Interviewer: The target is a GntR family transcriptional regulator from Actinomycetes, with this sequence: MGRISDMSPGDKLPAEPELCKEYDVSRITIRRAVDDLIQDGHLVRKQGRGTFVTEPSYIQRVRETFADHVTGFYRQQTALGREVSTVVLGNRLTRNATAAAALGLNPADELVELVRLRYVNGALHQHLVTYMPADRFSGLTRIDFSHGSLFEHLEVEYGIKLIRNDLLVRIERARGEIASALEVAEDTPVLAIDSTVYDNSGQAIQFGVACHTPANSEISITVGQDSVLGH

The starting minibinder is: SLVERIADLLRDPDGIQNEETLQALWELLLELEENPDVKSAEIEITSEEEGVELRIFVTRKDGSGTYRATIPVER

Structure prediction before any mutation:
């Protein structure tokens, strides 16, 4: 009902007699409306404690966590008290057939390409390439993302709500710019995560590839030790 | 198993950002790709509002068959 739109998640609904008075309707009418809203997931009944506005924080927390796997890393790590720093390696218009396909675009369509290195507590963590449709996002090429969050910028300046993130996790052999940026030898295996992010209209708006240095020194040392036979 | 460990870690909505989860994904992919018959392995994670689903794909070197396992992870 209209009252729920004025309430915050987790707020307790007035008791049914109070609602009956407020809306000048029968108890049966209120009961049906409350039950319908519970069935639709807008309210939750907590036994012995009353009826509460469903916390969109459950859905929002899943969505935010999910959307943050590639683009929201800065906010997550900073909230944990970790120092995150970013070096922007590139922010330009380009064409990329793989990214275009992931975004539902033609291979010839222009894309914004944002290339970042991220450090956590001074240690090199990941090389991240993010592609977005240029017809919508070409203005991003003029923004300095060495400080702050791409995810926050999209929310604030573009009004975008991210509702879905599809991830593909694989091992890549680091080559070229990725190998150079991660400071590993050519063909060093790295953990690669592809992410396709969708806005609330269901449109793919961001495709990213994150290549991680081995996540801890134990994995890195083990791989290097396996190459000992080359002595 | 590594699959069960990854599923357990992903029950936490923040689990994919956890270094333990990244390490377990790394170890699983390495184990799958160490098989001499395997060309590549990939893990697809599809998140929905109620939870996540893992799909494991294996492509063999002889070009035959892609193995797929689907593991629902409730939250």
């Amino acid at each position: 009902m209209g009252r729920i739109s004025d309430m915050s998640p987790g707020d307790k609904l007035p008791a049914e007699p109070e609602l009956c008075k407020e809306y000048d309707v029968s108890r049966i009418t209120i009961r049906r409306a409350v039950d319908d809203l519970i069935q639709d997931g807008h309210l939750v009944r907590k036994q012995g404690r009353g009826t509460f506005v469903t916390e969109p924080s459950y859905i929002q927390r899943v969505r935010e966590t999910f959307a943050d796997h590639v683009t929201g890393f800065y906010r997550q790590q900073t909230a944990l008290g970790r120092e995150v720093s970013t070096v922007v390696l590139g922010n330009r218009l380009t064409r990329n057939a793989t990214a275009a396909a992931a975004l539902g675009l033609n291979p010839a369509d222009e894309l914004v390409e944002l290339v970042r290195l991220r450090y956590v507590n001074g240690a090199l963590h990941q090389h991240l390439v993010t592609y977005m449709p240029a017809d919508r996002f070409s203005g991003l090429t003029r923004i300095d993302f060495s400080h702050g969050s791409l995810f926050e910028h999209l929310e604030v300046e573009y009004g975008i709500k991210l509702i879905r993130n599809d991830l593909l996790v694989r091992i890549e052999r680091a080559r070229g710019e990725i190998a150079s940026a991660l400071e590993v030898a050519e063909d060093t295996p790295v953990l690669a995560i592809d992410s396709t992010v969708y806005d609330n209209s269901g449109q793919a708006i961001q495709f990213g590839v994150a290549c991680h240095t081995p996540a801890n020194s134990e994995i890195s040392i083990t791989v290097g030790q396996d190459s000992v036979l080359g002595h | 198993s590594l699959v069960e460990r990854i599923a357990d870690l992903l029950r936490d909505p923040d689990g994919i950002q956890n270094e333990e989860t990244l390490q377990a994904l790394w170890e699983l992919l390495l184990e799958l790709e160490e098989n001499p018959d395997v060309k590549s392995a990939e893990i697809e994670i599809t998140s929905e509002e109620e939870g996540v689903e893992l799909r494991i794909f294996v492509t063999r070197k002889d070009g035959s068959g892609t193995y797929r396992a689907t593991i629902p992870v409730e939250r």

Designer: All structures and binding outcomes here are computational predictions, and none has been measured.

Interviewer: What does L22K do?

Designer: Predicted affinity falls sharply. L22, in the binder's second helix, rests against target L191, and with lysine there the binder has no reliable placement. A charge probably suits this hydrophobic contact poorly.

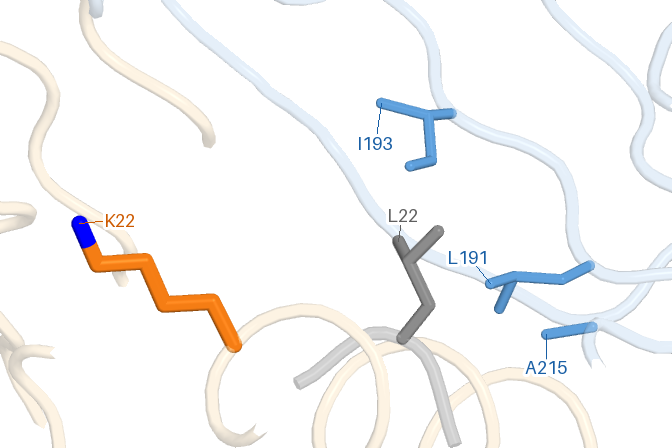
L22K is overlaid on the parent's pose near target L191, I193 and A215, with the old side chain gray, the new one orange and target residues blue. Each close-up shows one of several predicted models, with close polar atoms joined by dashes; some don't hold up in repeat predictions, and the text doesn't count them.

Interviewer: How does S47E+P72L compare with the start?

Designer: It ranks higher and becomes the parent sequence. S47, on the binder's first strand, lay against target F66. E47 instead hydrogen bonds with target N165, including a backbone-to-backbone bond that extends the strand pairing. On the third strand, L72 meets target I59, where proline had no lasting contact. The pose shifts, bringing binder D14, E48 and E49 against target Q76, R164 and F66, respectively. Either substitution could account for the gain.

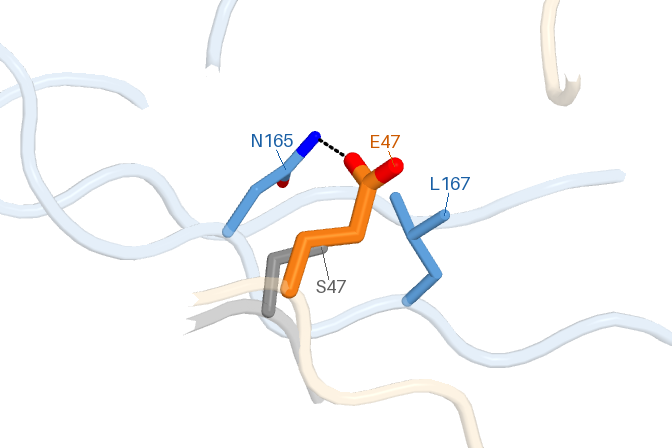
S47E is shown in the new pose with target N165 and L167.

Interviewer: And E47K on that parent?

Designer: Computed binding goes down steeply, and the complex becomes uncertain. Glutamate sat where the binder's strand bonds to target N165. Lysine has the same backbone, so the side chain seems to matter, perhaps through its reversed charge or its inability to accept a hydrogen bond.

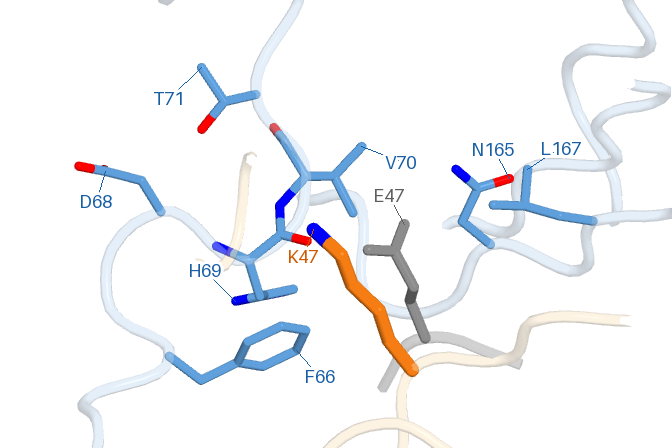
E47K is overlaid on the parent's pose near target F66, N165 and L167.

Interviewer: What about E4A+E49D?

Designer: That variant ranks far lower. In the first helix, E4 had no stable partner, and alanine only grazes target D40 and H42. The shorter D49 loses the loop's contact with target F66 and just brushes I163. As the binder moves, its W26 gains target A215 but its D14 leaves target Q76. The lost contacts may matter, though the substitutions can't be separated.

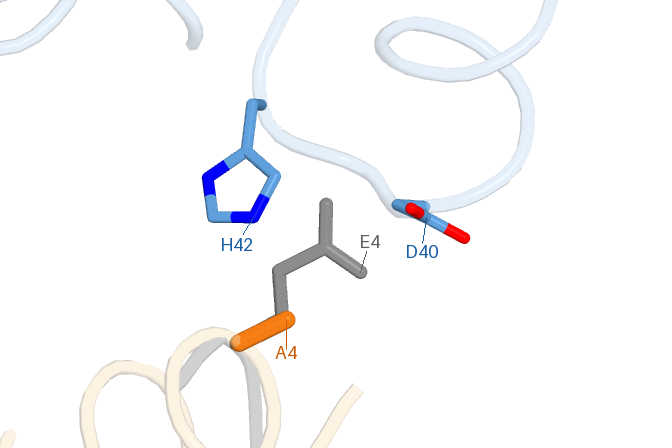
E4A is shown in the new pose with target D40 and H42.

Interviewer: What happens with E20D?

Designer: It is expected to hurt badly, leaving no dependable pose. E20 makes no persistent contact with the target, so the contacts don't explain this. Aspartate is less favorable in helices and might unsettle the second one.

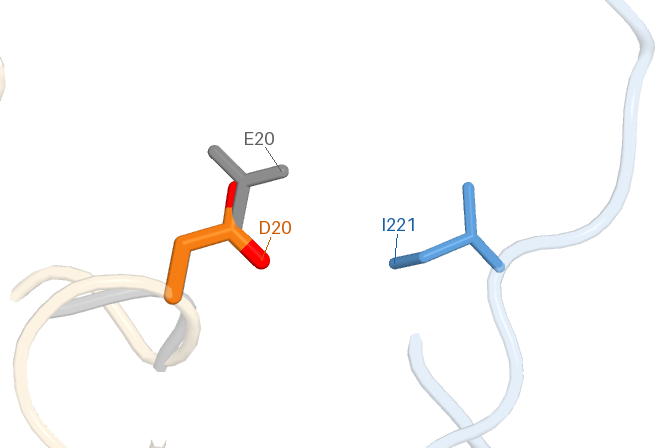
E20D is overlaid on the parent's pose near target I221.

Interviewer: How does N18S+A69F fare?

Designer: Predicted affinity drops a long way, and the binder's placement is unresolved. Loop residue N18 only skimmed target Q76, and A69, on the third strand, had no regular partner. Those contacts offer little explanation.

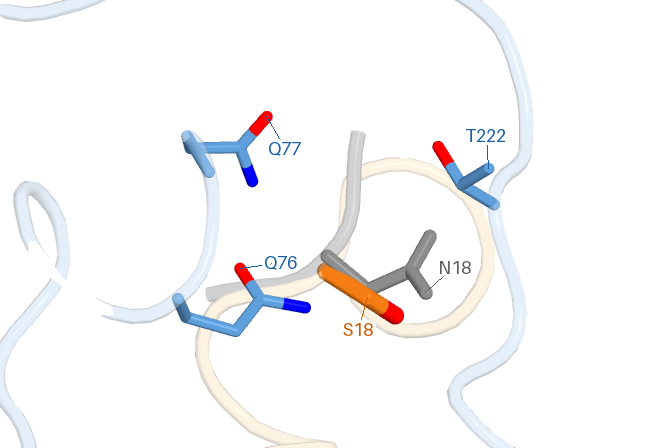
N18S is shown with target Q76, Q77 and T222.

Interviewer: What is the result for I45F+E49M?

Designer: It ranks far below the parent, with no trustworthy pose. I45 met target L167 through both a backbone hydrogen bond and its side chain, while E49 leaned on target F66. An aromatic ring might disturb the strand pairing, but methionine could also be responsible.

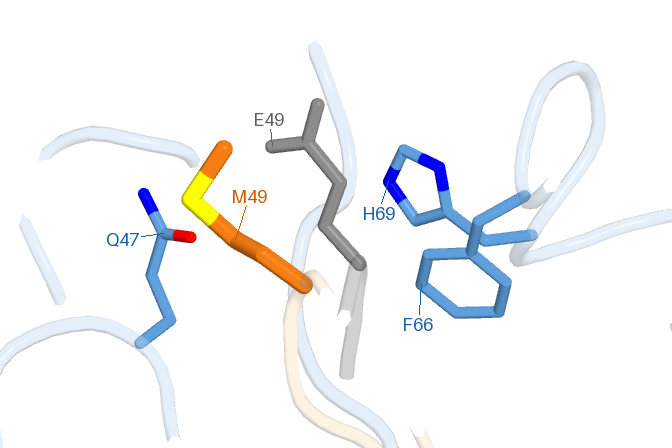
E49M is overlaid on the parent's pose near target Q47, F66 and H69.

Interviewer: And E44V+E74Y?

Designer: Computed binding goes down heavily, and no clear arrangement emerges. E44 lightly touched target L167 and L168, and E74 grazed target R63. Two negative charges disappear, but such faint contacts don't reveal the cause.

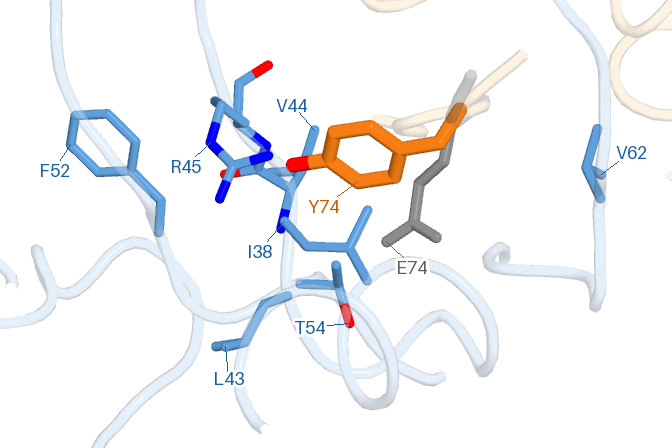
E74Y is overlaid on the parent's pose near target R45, F52 and V62.

Interviewer: What comes of L22P+A69L?

Designer: The pair is expected to hurt greatly, and the docking is uncertain. In this parent, L22 fits against target L191 and H212, while A69 has no consistent contact. Proline removes the leucine side chain and a backbone hydrogen bond donor, so it could distort the helix, although A69L may contribute.

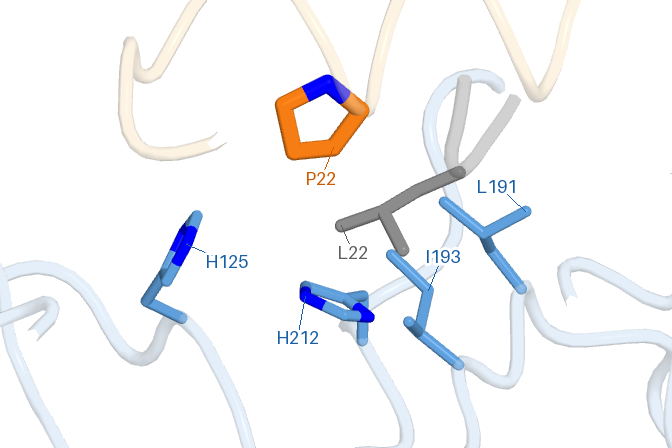
L22P is shown with target L191, I193 and H212.

Interviewer: What about E44D+A69S?

Designer: It ranks much lower. D44 skims target L167 and L168 just as glutamate did, and S69, like alanine, has no settled partner. The pose shifts, but these contacts don't account for the loss.

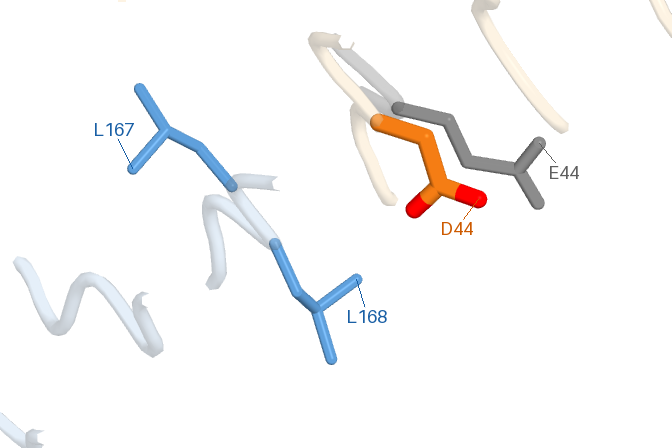
E44D is shown in the new pose with target L167 and L168.

Interviewer: Where does L30M+I45T land?

Designer: Predicted affinity falls far below the parent's, without a credible pose. L30 on the second helix covered target I171, and I45 paired with target L167. Threonine keeps isoleucine's branching but is smaller and polar, which may weaken that hydrophobic contact. Methionine's share of the effect is unknown.

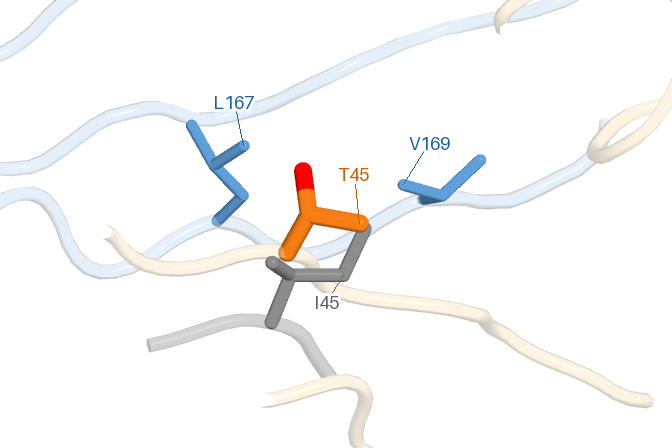
I45T is overlaid on the parent's pose near target L167 and V169.

Interviewer: And E33V+R75H?

Designer: Computed binding goes down markedly, and the binder can't be placed with confidence. E33 was only just in reach of target I171, and the terminal R75 of target F66. These marginal contacts leave the drop unexplained.

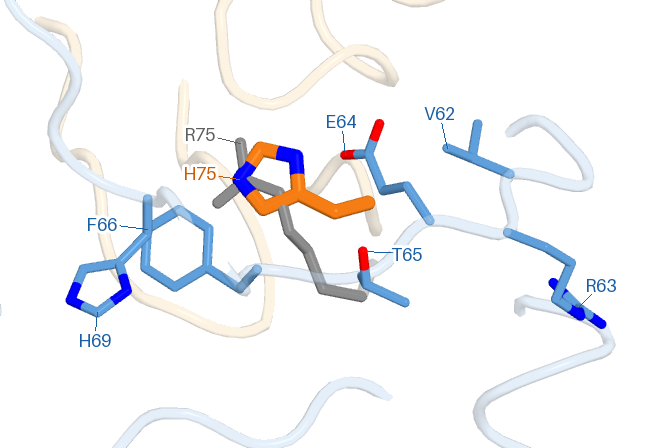
R75H is overlaid on the parent's pose near target R63, E64 and F66.

Interviewer: What does L25M+W26F do?

Designer: Predicted affinity rises, and this becomes the parent sequence. Both second-helix positions keep their partners: M25 lies on target V169, and F26 covers target I171, P189, V190 and L191. The pose adjusts, and binder E49 slips off target F66. A flexible methionine and a smaller ring may settle better into this hydrophobic patch, though neither can be credited alone.

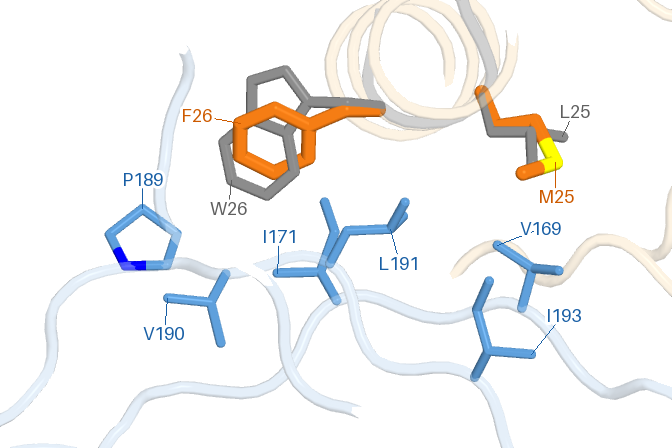
L25M+W26F is shown in the new pose with target V169, I171, P189, V190 and L191.

Interviewer: How about E49P?

Designer: It is expected to help and is carried into the parent sequence. E49 was by now only brushing target I163. With a shift in pose, P49 sits against target F66. Proline's nonpolar ring suits an aromatic neighbor, and its rigidity may steady the loop after the first strand.

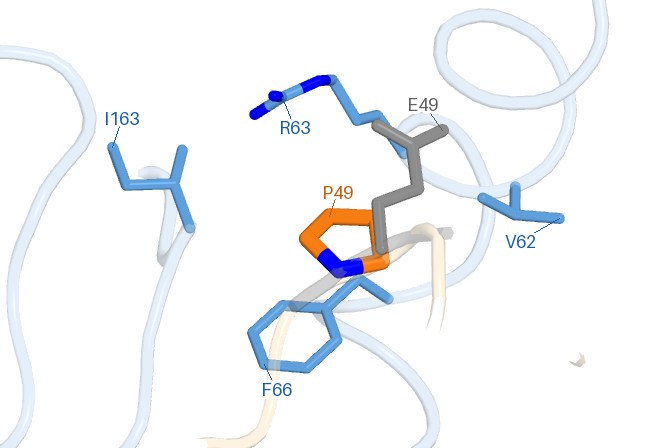
E49P is shown in the new pose with target V62, R63, F66 and I163.

Interviewer: What happens with L22M+L29F?

Designer: That variant ranks far lower and has no reliable pose. L22 now nestles against target L191 and V228, and L29 spans target V169, R170 and I171. Both replacements are hydrophobic, so shape probably matters at one or both sites.

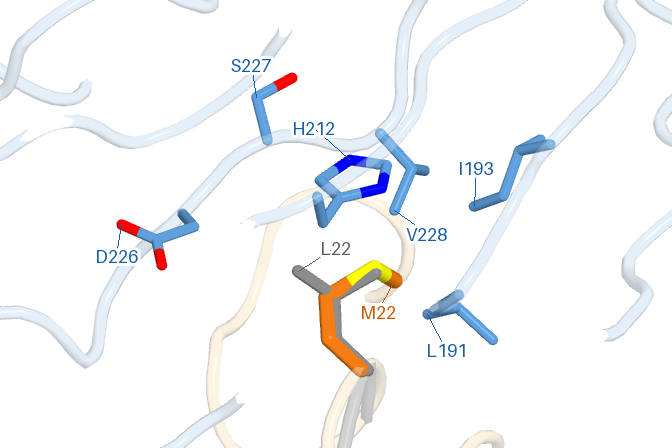
L22M is overlaid on the parent's pose near target L191, H212 and V228.

Interviewer: And E19D+Q23R?

Designer: Computed binding goes down. D19 trades glutamate's faint contacts with target G224, Q225 and D226 for a salt bridge with target R82, while R23 loses glutamine's light touch on target A215. The binder shifts, and its T46 comes away from target R164. The salt bridge apparently doesn't make up for the other changes.

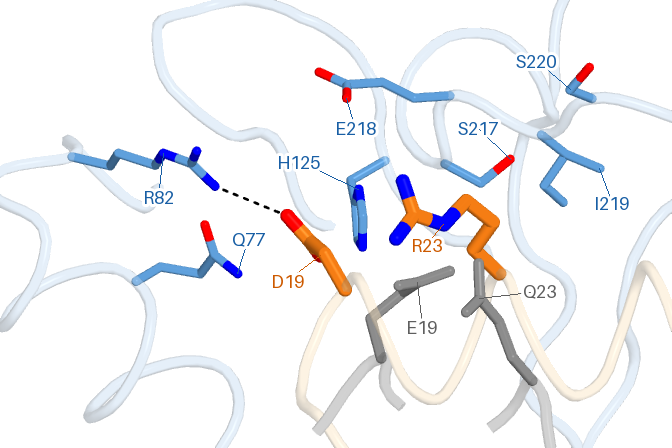
E19D+Q23R is shown with target Q77, R82 and E218.

Interviewer: What is the outcome of R68I?

Designer: It is expected to hurt substantially. R68, on the third strand, had no lasting target contact. Isoleucine finds target V53, and in the altered pose binder E33 meets target I171. The added contacts don't explain the decline, which might come from the lost charge or the repositioning.

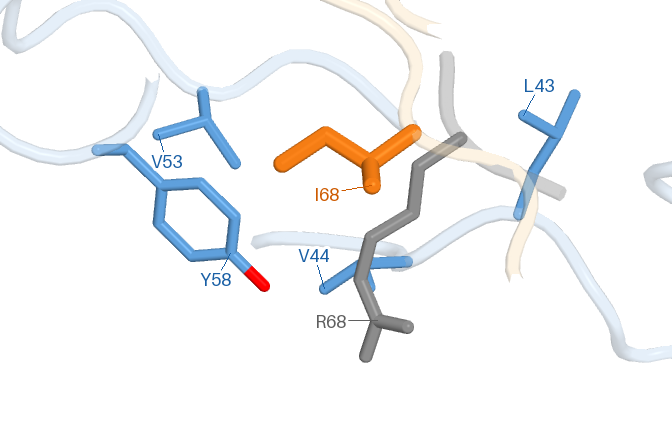
R68I is shown in the new pose with target L43, V44, V53 and Y58.

Interviewer: How does E19G+I45Y compare?

Designer: Predicted affinity falls steeply. G19 gives up the slight contacts with target G224 through D226. Y45 touches target L167 and reaches F66, but the backbone bond to L167 is gone. Binder E47 also loses its backbone bond with target N165, and binder I43 and T46 lose side-chain contact with target V169 and R164. Binder L30 and E33 gain target P189 and I171. Tyrosine may pry the paired strands apart, though glycine could also play a part.

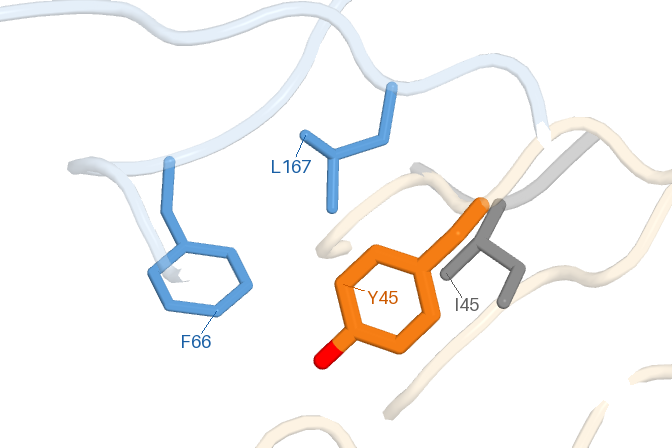
I45Y is shown in the new pose with target F66 and L167.

Interviewer: Which design is best overall?

Designer: The one carrying L25M+W26F+S47E+E49P+P72L, which ranks far above the start and has a confidently predicted interface: SLVERIADLLRDPDGIQNEETLQAMFELLLELEENPDVKSAEIEITEEPEGVELRIFVTRKDGSGTYRATILVER

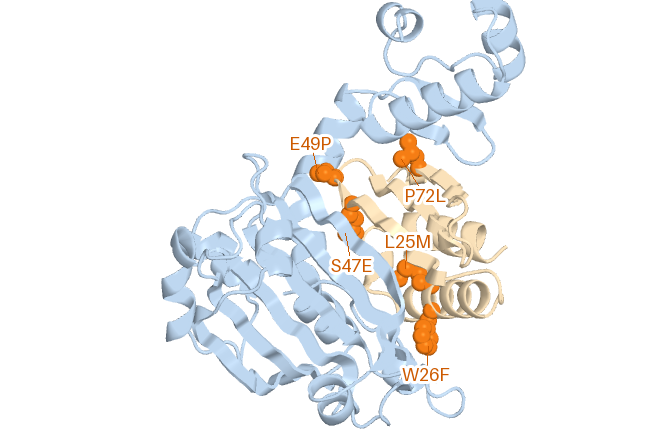
The final complex shows the target in pale blue and the binder in pale orange, with side chains that differ from the start as orange spheres.

Interviewer: What does this target want from a binder?

Designer: The predictions favor a strand paired with the target's own, with backbone bonds from binder I43, I45 and E47 to target V169, L167 and N165. Isoleucine suits position 45, and glutamate is strongly preferred to lysine at 47. Alongside, binder E42 contacts target L168, T46 and E48 contact target R164, and proline at 49 suits target F66.

They also favor a hydrophobic helix face, made of binder L22, M25, F26, L29 and L30, over target V169, I171, P189 through L191 and V228. A loop adds binder P13 against target H69, D14 and Q17 against Q76, and I16 against L167.

The clearest thing to avoid is lysine at binder position 22 or 47. Other replacements at 22, 29, 30 and 45 also look risky, though they appear only in pairs. A new contact is no guarantee of better predicted binding, and even binder residues without steady contacts, such as E20 and R68, are best left as they are.